Engineer: How does a nanobody grip a surface where aromatic rings lie among charged and polar side chains, partly on strands and partly on loops? That is the problem this site poses on a DUF2242 domain-containing protein.

The target sequence is: MFRSRLLRLSAVATLLAVAGCSTAPAPVYRLESFEAETPFQYHSDLPPLVLCEYGKRALLSQAYEVDASVPSNIRGSKFFQPQAEQQVQLRITLTCMGTGRDTTIYANALQTRYELKAGGSSTGLSVSGLGSISVPWPTDKNSLVKVGEETIADADFYRRLFVLIENLAE

The starting nanobody is: EVQLVESGGGLVQTGDSLRLSCAASGSLFGAIIVAWFRQAPGKQRELVARVIFGYITEYADFAKVRFTISRDTAKQTVYLQMSSLRPEDTAVYYCAVNKDDDDYWGQGTQVTVSS

Computed backbone of the complex, before any changes:
């Protein structure tokens, strides 16, 4: 009475090595360290307006368009075309602050990326047609699309800029 | 903020040339687009010419041969050189700028072309 049952080699299928390997970037707030010494500043014994004048000359020497209407707040802008349909704007702000011969120059650089899209239609951030007023636009013209904007956080970028400013001031 | 003021409009005859100027009270520094538009009576505003990133120049078909957009960075001024003017060019001409994700418009200057 009662036959033996076959060995069930069942249900090793739960050994799926499909752990949810997320490569999602870290949350932005975890990238922020709030350190006292950062690559975005340079200390000088020059007066603030003298240091910013050298900052102005540094940007001009690199073919930036410069707005120095506020002498302690120098703004530079330069356009790049890394690829045929891709445009990049770099905007650099230099702010000189201090008392007498104890000055810090702060640098902030924004990178804005644009794409020219054929066929007059696109998605994403758009600057096409000066969008505050509805106007006819020829469908055979390119559309301009803003595809990203970010602060440049690369320390070497700022080191090269401050070395240039220091060299001009010598 | 940028304030734009157009000038150089007026009454001219067919075949004449005219240069419009657009003076910025603020800075055109870092402007992505500088442009001229026009609006004839009873019509919608239409693009005449634009410069994107300071070097990509685009014209409406009616403007390709007869009109030239340019910019003087030192003077903070945008120009529209118009030649071989026709009665159908009669319109209010507007200067426009895209800068810092904002659009700025002038009040316009009247161009009237008589036959």
């Amino acid at each position: 009475m009662f036959r033996s049952r076959l060995l069930r080699l069942s249900a090793v299928a739960t050994l799926l090595a499909v752990a949810g390997c997320s490569t999602a970037p870290a949350p932005v707030y975890r990238l922020e360290s709030f350190e006292a010494e950062t690559p975005f500043q340079y200390h000088s014994d020059l007066p603030p307006l003298v240091l910013c004048e050298y900052g102005k000359r540094a940007l001009l020497s690199q073919a930036y368009e410069v707005d120095a209407s506020v002498p302690s707040n120098i703004r530079g802008s330069k356009f790049f075309q890394p690829q045929a349909e891709q445009q990049v704007q770099l905007r650099i702000t230099l702010t000189c602050m201090g008392t007498g011969r104890d000055t810090t120059i702060y640098a902030n650089a924004l990178q804005t990326r644009y794409e020219l899209k054929a066929g007059g239609s696109s998605t994403g951030l758009s600057v096409s047609g000066l969008g505050s007023i509805s106007v006819p636009w020829p469908t055979d013209k390119n559309s301009l699309v803003k595809v990203g904007e970010e602060t440049i956080a690369d320390a070497d970028f700022y080191r090269r800029l401050f070395v240039l400013i220091e060299n001009l001031a010598e | 903020e940028v304030q734009l003021v157009e000038s150089g409009g007026g009454l001219v005859q067919t075949g004449d040339s005219l240069r419009l100027s657009c003076a910025a009270s603020g800075s055109l520094f870092g402007a992505i687009i500088v442009a001229w538009f026009r609006q004839a009576p009873g019509k919608q505003r239409e693009l005449v010419a634009r410069v994107i990133f300071g070097y990509i120049t685009e014209y409406a078909d009616f403007a390709k041969v007869r009109f030239t957009i340019s910019r003087d960075t030192a003077k903070q001024t945008v120009y529209l050189q118009m030649s071989s003017l026709r009665p159908e060019d009669t319109a209010v001409y507007y200067c426009a700028v895209n800068k810092d994700d904002d659009d700025y418009w002038g009040q316009g200057t009247q161009v009237t072309v008589s036959s």

Analyst: It has to cover the nonpolar groups while leaving the polar ones a partner or access to water. The structures here, and every verdict on whether an edit helps, hurts or changes nothing, are computed rather than measured. Each round edits the best design so far, called the template, and is compared with it.

Engineer: What does Y55R do in the binder's CDR2?

Analyst: The variant is predicted to bind about as tightly, so the template stands. Tyrosine hydrogen-bonds to target Q81 and Q87, while arginine keeps only the Q87 bond. The link to Q81 appears dispensable here.

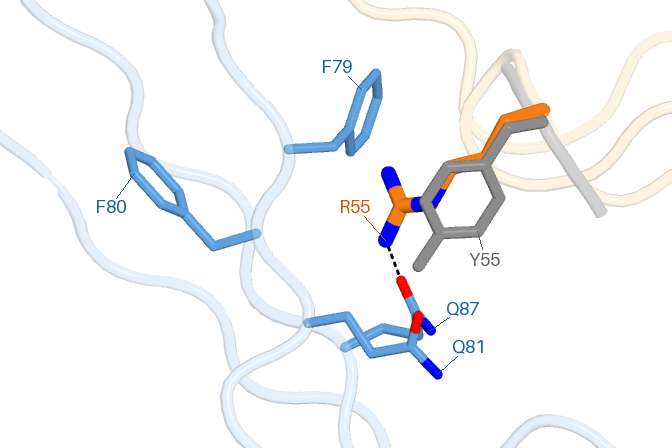
Y55R is shown with the old side chain in gray, the new one in orange, and target F79, F80, Q81 and Q87 in blue. Only one of the repeated predictions is pictured each time, with dashes for its possible hydrogen bonds; the text goes by what most predictions agree on, which may be fewer bonds.

Engineer: And Y59F, further along CDR2?

Analyst: Predicted binding is essentially unchanged, and the edit is not kept. Y59 only grazes target K141, and phenylalanine finds no lasting partner, so the hydroxyl probably contributes little.

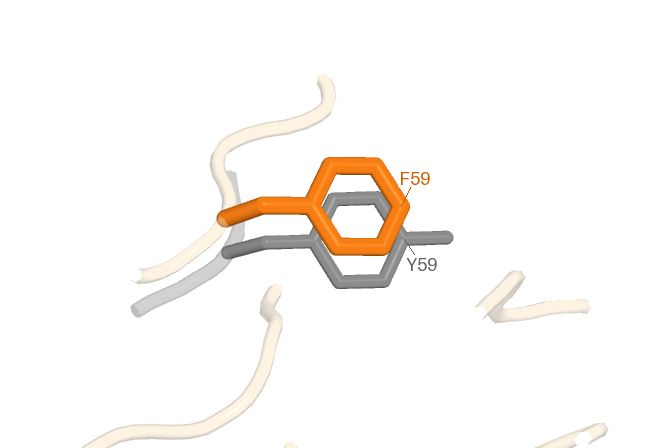
Y59F is shown, with no target residue near enough to draw.

Engineer: What about I56Q in the same loop?

Analyst: It is predicted to bind much like the template, which stays. Either side chain just brushes target Q87 and L116. The pose moves, with binder D103 gaining a hydrogen bond to target S126 while binder I33 and F37 leave target L130, changes that may offset each other.

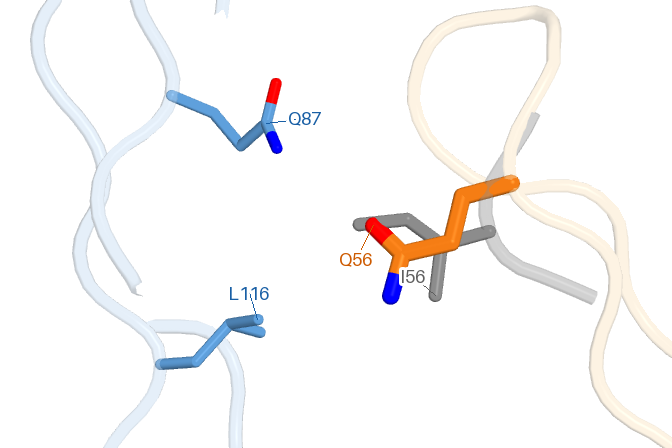
I56Q is shown beside target Q87 and L116.

Engineer: How does D100Y fare in CDR3?

Analyst: This design is predicted to bind more weakly and is dropped. Aspartate forms a salt bridge with R91 on a target strand, which neutral tyrosine cannot do. Losing that pair is the likely cause, though the variant has no reliable pose to inspect.

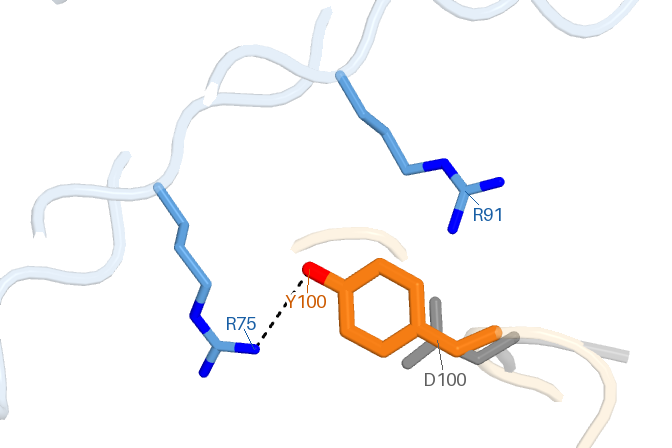
D100Y is shown with target R75 and R91.

Engineer: And D103Q, also in CDR3?

Analyst: Expected binding stays level, so the template is retained. D103 lies against target L130, whereas glutamine meets target W137 in a shifted pose. Binder I33, A35 and F37 also gather against that tryptophan, with no evident net benefit.

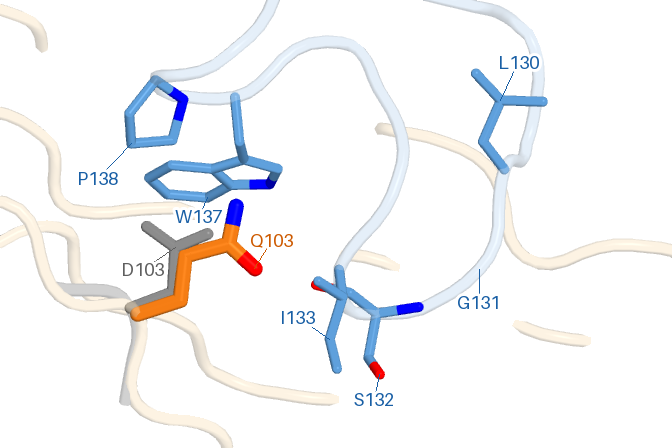
D103Q is shown with target residues including L130, I133 and W137.

Engineer: What happens with N98R in that loop?

Analyst: It is predicted to bind about equally well and is set aside. Asparagine touches target V127 and L130, while arginine rests on target W137. Binder I33 and F37 again trade L130 for W137, apparently an even exchange.

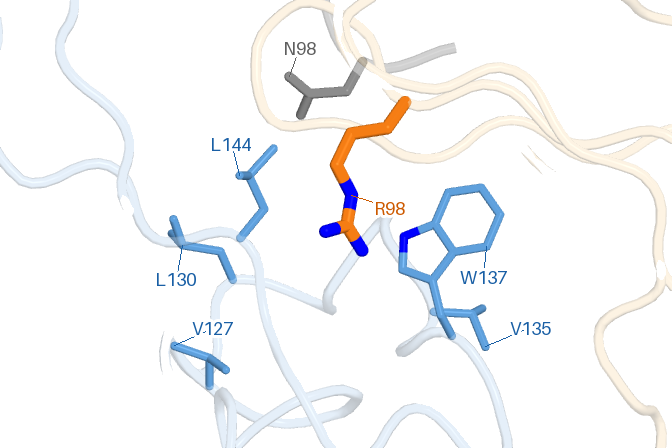
N98R is shown with target V127, L130, V135, W137 and L144.

Engineer: And N98L?

Analyst: Again the prediction is a tie, leaving the template in place. Leucine gives up target V127 and L130 without settling on another partner, while the pose shifts and binder F37 reaches target W137. Simply making this position hydrophobic seems insufficient.

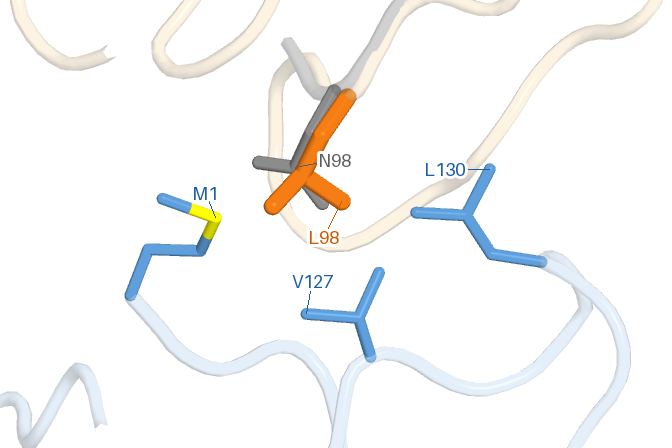
N98L is shown with target M1, V127 and L130.

Engineer: What of a round combining A35I in CDR1 with D101N and D103M in CDR3?

Analyst: The combination is predicted to bind far more weakly and is discarded. In the template, A35 skims target L130, D103 presses against it, and D101 forms a salt bridge with target K146 near the like-charged E149. Neutralizing D101 or adding bulk at the other positions could hurt, but with simultaneous edits and no dependable pose, the blame cannot be assigned.

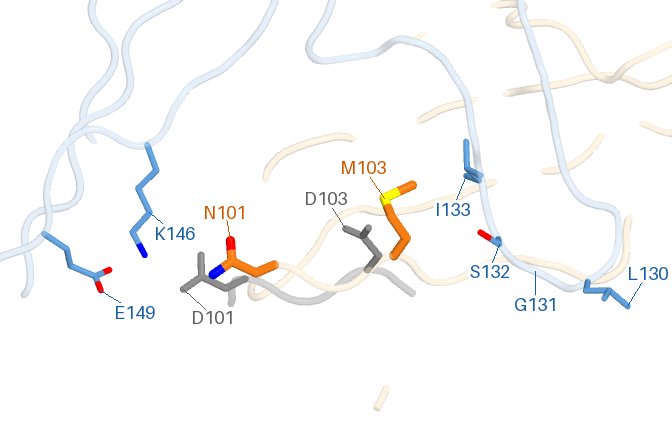
D103M and D101N are shown with target residues including L130, K146 and E149.

Engineer: How about L28P in CDR1?

Analyst: The proline variant is predicted to bind more weakly, so leucine stays. L28 hardly reaches target E65, and the variant cannot be placed with confidence, so contacts don't explain the loss. Proline's restricted backbone may distort the loop.

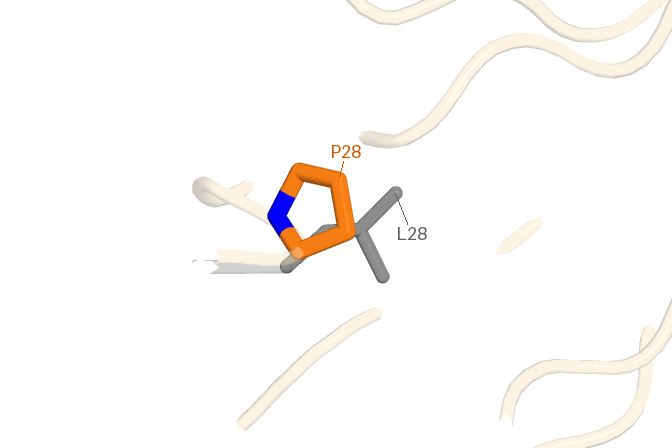
L28P is shown, with no target residue within drawing range.

Engineer: And A31L nearby?

Analyst: Modelled binding holds steady, and the template is unchanged. Both side chains merely graze target F79, so the extra bulk seems to find nothing to fill. Binder F37 and W105 lose target L130, while binder K99 moves away from the like charge of target R75.

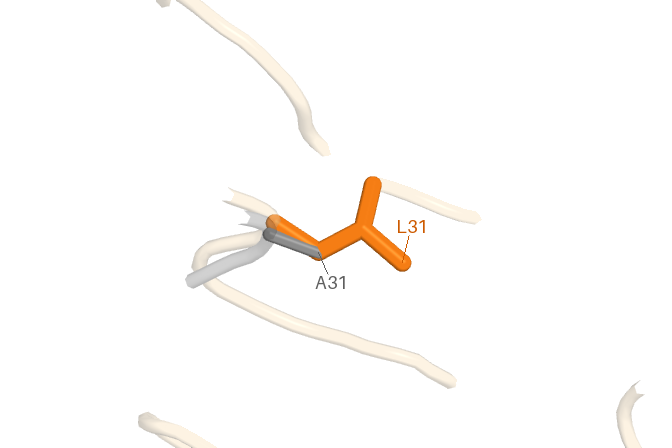
A31L is shown, with no target residue close enough to include.

Engineer: What does F53H do in CDR2?

Analyst: That design is predicted to bind far more weakly and is rejected. F53 nestles among target F79, Q87, Y114 and L144, a largely aromatic and nonpolar patch on the strands. Histidine yields no trustworthy pose, and its smaller, more polar ring probably suits that patch poorly.

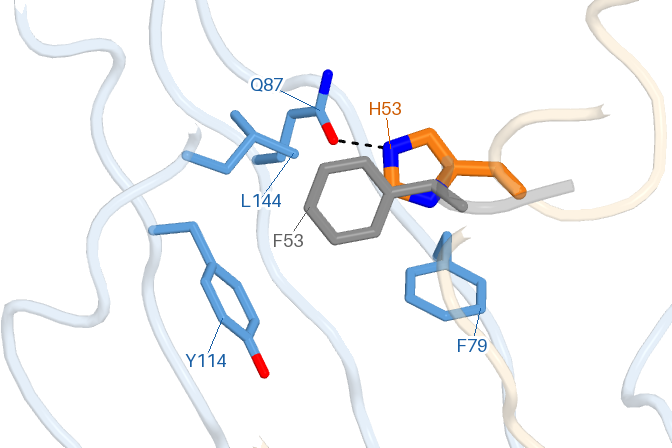
F53H is shown with target F79, Q87, Y114 and L144.

Engineer: What about L28V, Y55F and V97F together, one in each CDR?

Analyst: The result is predicted to bind more weakly, so none is kept. Y55F removes the hydroxyl from a residue that hydrogen-bonds to target Q81 and Q87, while L28 and V97 have only glancing contact with target E65 and L130, respectively. Arginine at 55 retains the Q87 bond, so losing it might matter, but the pose is uncertain and no edit is isolated.

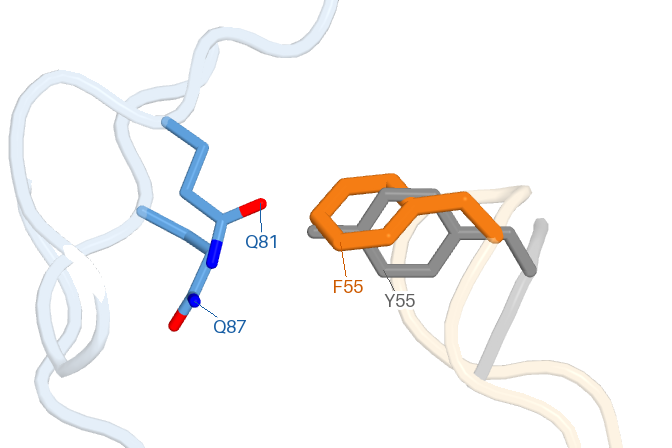
Y55F is shown with target Q81 and Q87.

Engineer: And I33D in CDR1?

Analyst: It is predicted to bind with similar strength and is not carried forward. Isoleucine contacts target L130 and L144. Aspartate lies against target W137 in a shifted pose, joined by binder A35 and F37. That rearrangement may compensate for the lost hydrophobic side chain.

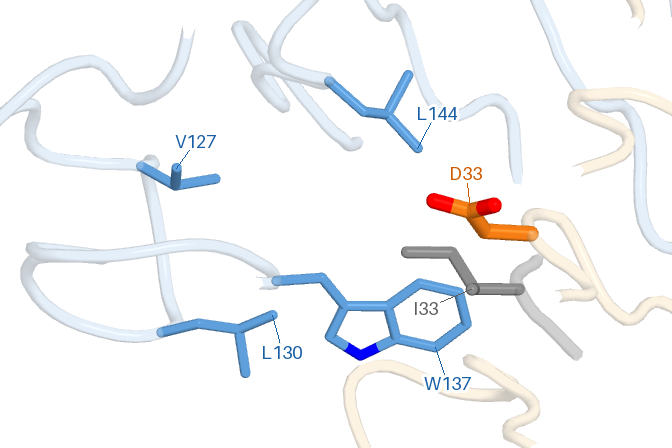
I33D is shown with target V127, L130, W137 and L144.

Engineer: How does N98Y fare in CDR3?

Analyst: This variant is predicted to bind more tightly and becomes the template. Tyrosine exchanges target V127 and L130 for the loop stretch V135, P136 and W137. As the pose shifts, binder I33 and F37 meet W137, and binder R50 hydrogen-bonds to its backbone. Arginine at 98 also reaches W137 without benefit, and leucine finds no stable contact, so the advantage plausibly comes from a broad ring covering more of the loop.

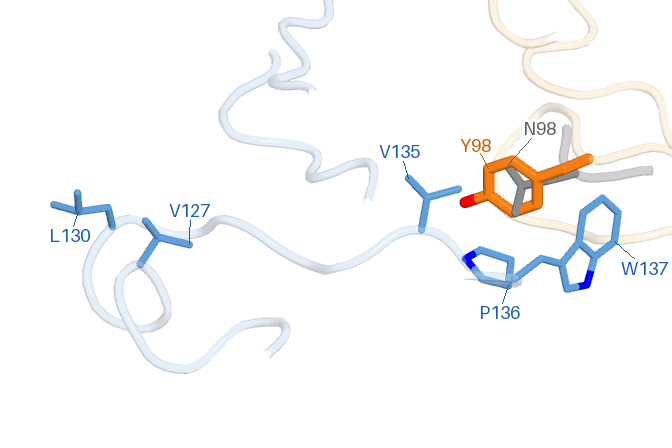
N98Y is shown with target V127, L130, V135, P136 and W137.

Engineer: On that template, what does G30K do in CDR1?

Analyst: With lysine, the design is predicted to bind far more weakly, so glycine remains. The G30 backbone hydrogen-bonds to target E65 and Q89. A long side chain may block that close approach or disfavor the loop's shape, although no reliable pose shows which.

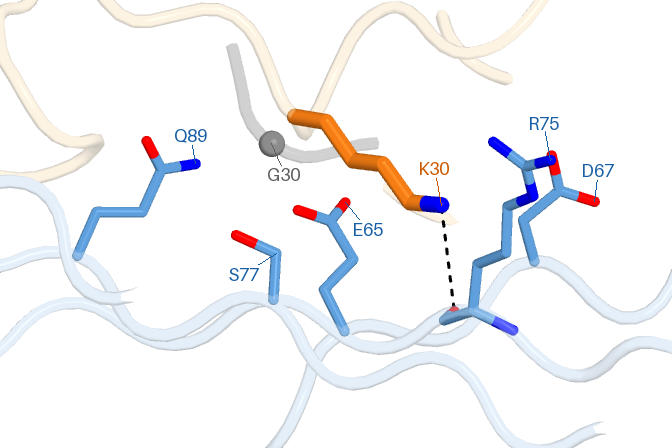
G30K is shown with target E65, D67, R75, S77 and Q89.

Engineer: And F29V next door?

Analyst: It is predicted to bind far more tightly, and the edit joins N98Y in the template. Phenylalanine spreads over target E65, D67, R75, G76 and S77, while valine sits compactly on E65, V66 and D67. Binder S27 gains contact with target D67, though binder G30 loses its bond to E65. Perhaps a small branched side chain lets CDR1 settle on this strand without covering so many polar groups.

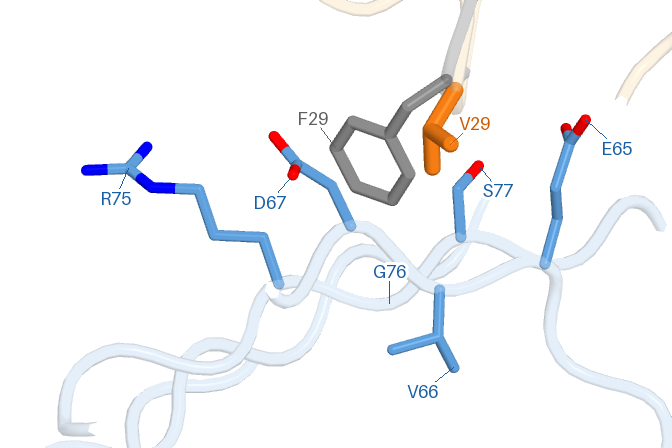
F29V is shown with target E65, V66, D67, R75, G76 and S77.

Engineer: What about I32W, also in CDR1?

Analyst: The tryptophan design is predicted to bind far more weakly and is dropped. It keeps isoleucine's contacts with target F79 and Y114 and even adds hydrogen bonds to target Q89 and Y114. But the pose moves, binder V29 loses target V66, and binder R50 loses its bonds to target W137 and T139. The large ring seems to gain locally at the expense of the wider fit.

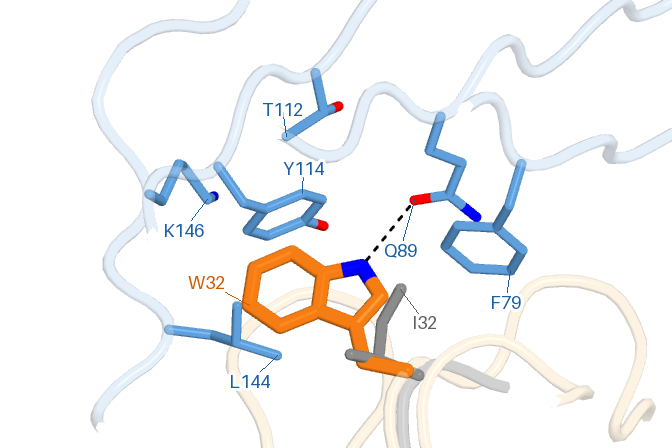
I32W is shown with target residues including F79, Q89 and Y114.

Engineer: And I32V in CDR1, together with I52L and G54N in CDR2?

Analyst: This combination is predicted to bind more tightly, and all three edits enter the template. V32 preserves the contacts with target F79 and Y114, and position 52 goes from skimming target L144 to skimming L116. Where glycine has no steady partner, N54 hydrogen-bonds to target E65 and leans on F79. Binder R50 gains a bond to target N142, while it and binder E58 lose theirs to target T139. N54 is a plausible contributor, but no variant separates it from the others.

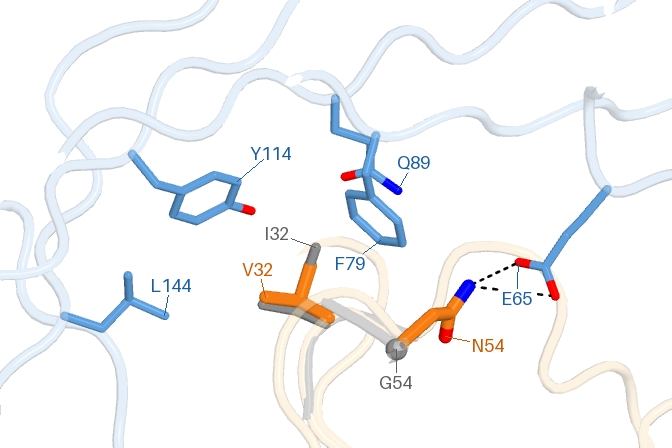
I32V and G54N are shown with target E65, F79, Q89, Y114 and L144.

Engineer: Which design is best overall?

Analyst: The one carrying F29V, I32V, I52L, G54N and N98Y. It is predicted to bind far more tightly than the starting nanobody, with a confidently modelled interface.

Its sequence is: EVQLVESGGGLVQTGDSLRLSCAASGSLVGAVIVAWFRQAPGKQRELVARVLFNYITEYADFAKVRFTISRDTAKQTVYLQMSSLRPEDTAVYYCAVYKDDDDYWGQGTQVTVSS

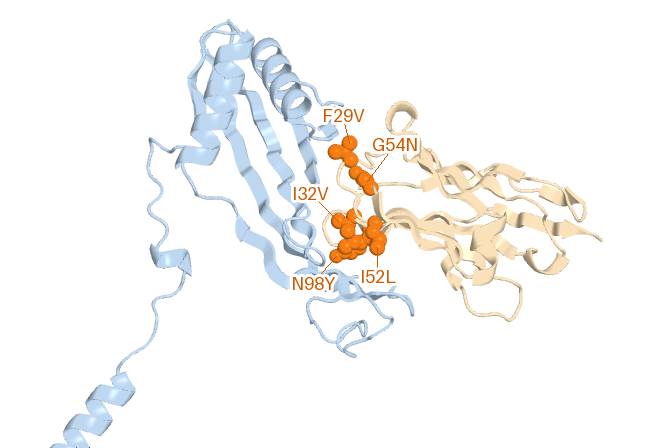
The whole final complex is shown with the target in pale blue, the binder in pale orange, and side chains that differ from the start as orange spheres.

Engineer: So what does this target want from a binder?

Analyst: Against the strands, the predictions favor a compact CDR1, with valine at 29, glycine at 30, and valine or isoleucine at 32. They favor phenylalanine at 53 for the patch around target F79 and Y114. Against the loop they favor tyrosine at 98, with binder I33, F37 and W105 helping to surround target W137.

Polar partners complete the modelled interface. Binder D100 pairs with target R91, binder D101 with target K146, binder N54 and R71 with target E65, and a hydrogen-bonding side chain at binder 55 with target Q87.

The predictions argue against proline at 28, lysine at 30, tryptophan at 32, histidine at 53 and tyrosine in place of the acid at 100. They also disfavor the combinations A35I, D101N and D103M, and L28V, Y55F and V97F. Broadly, they favor side chains sized to let the binder meet the strands and the loop at once.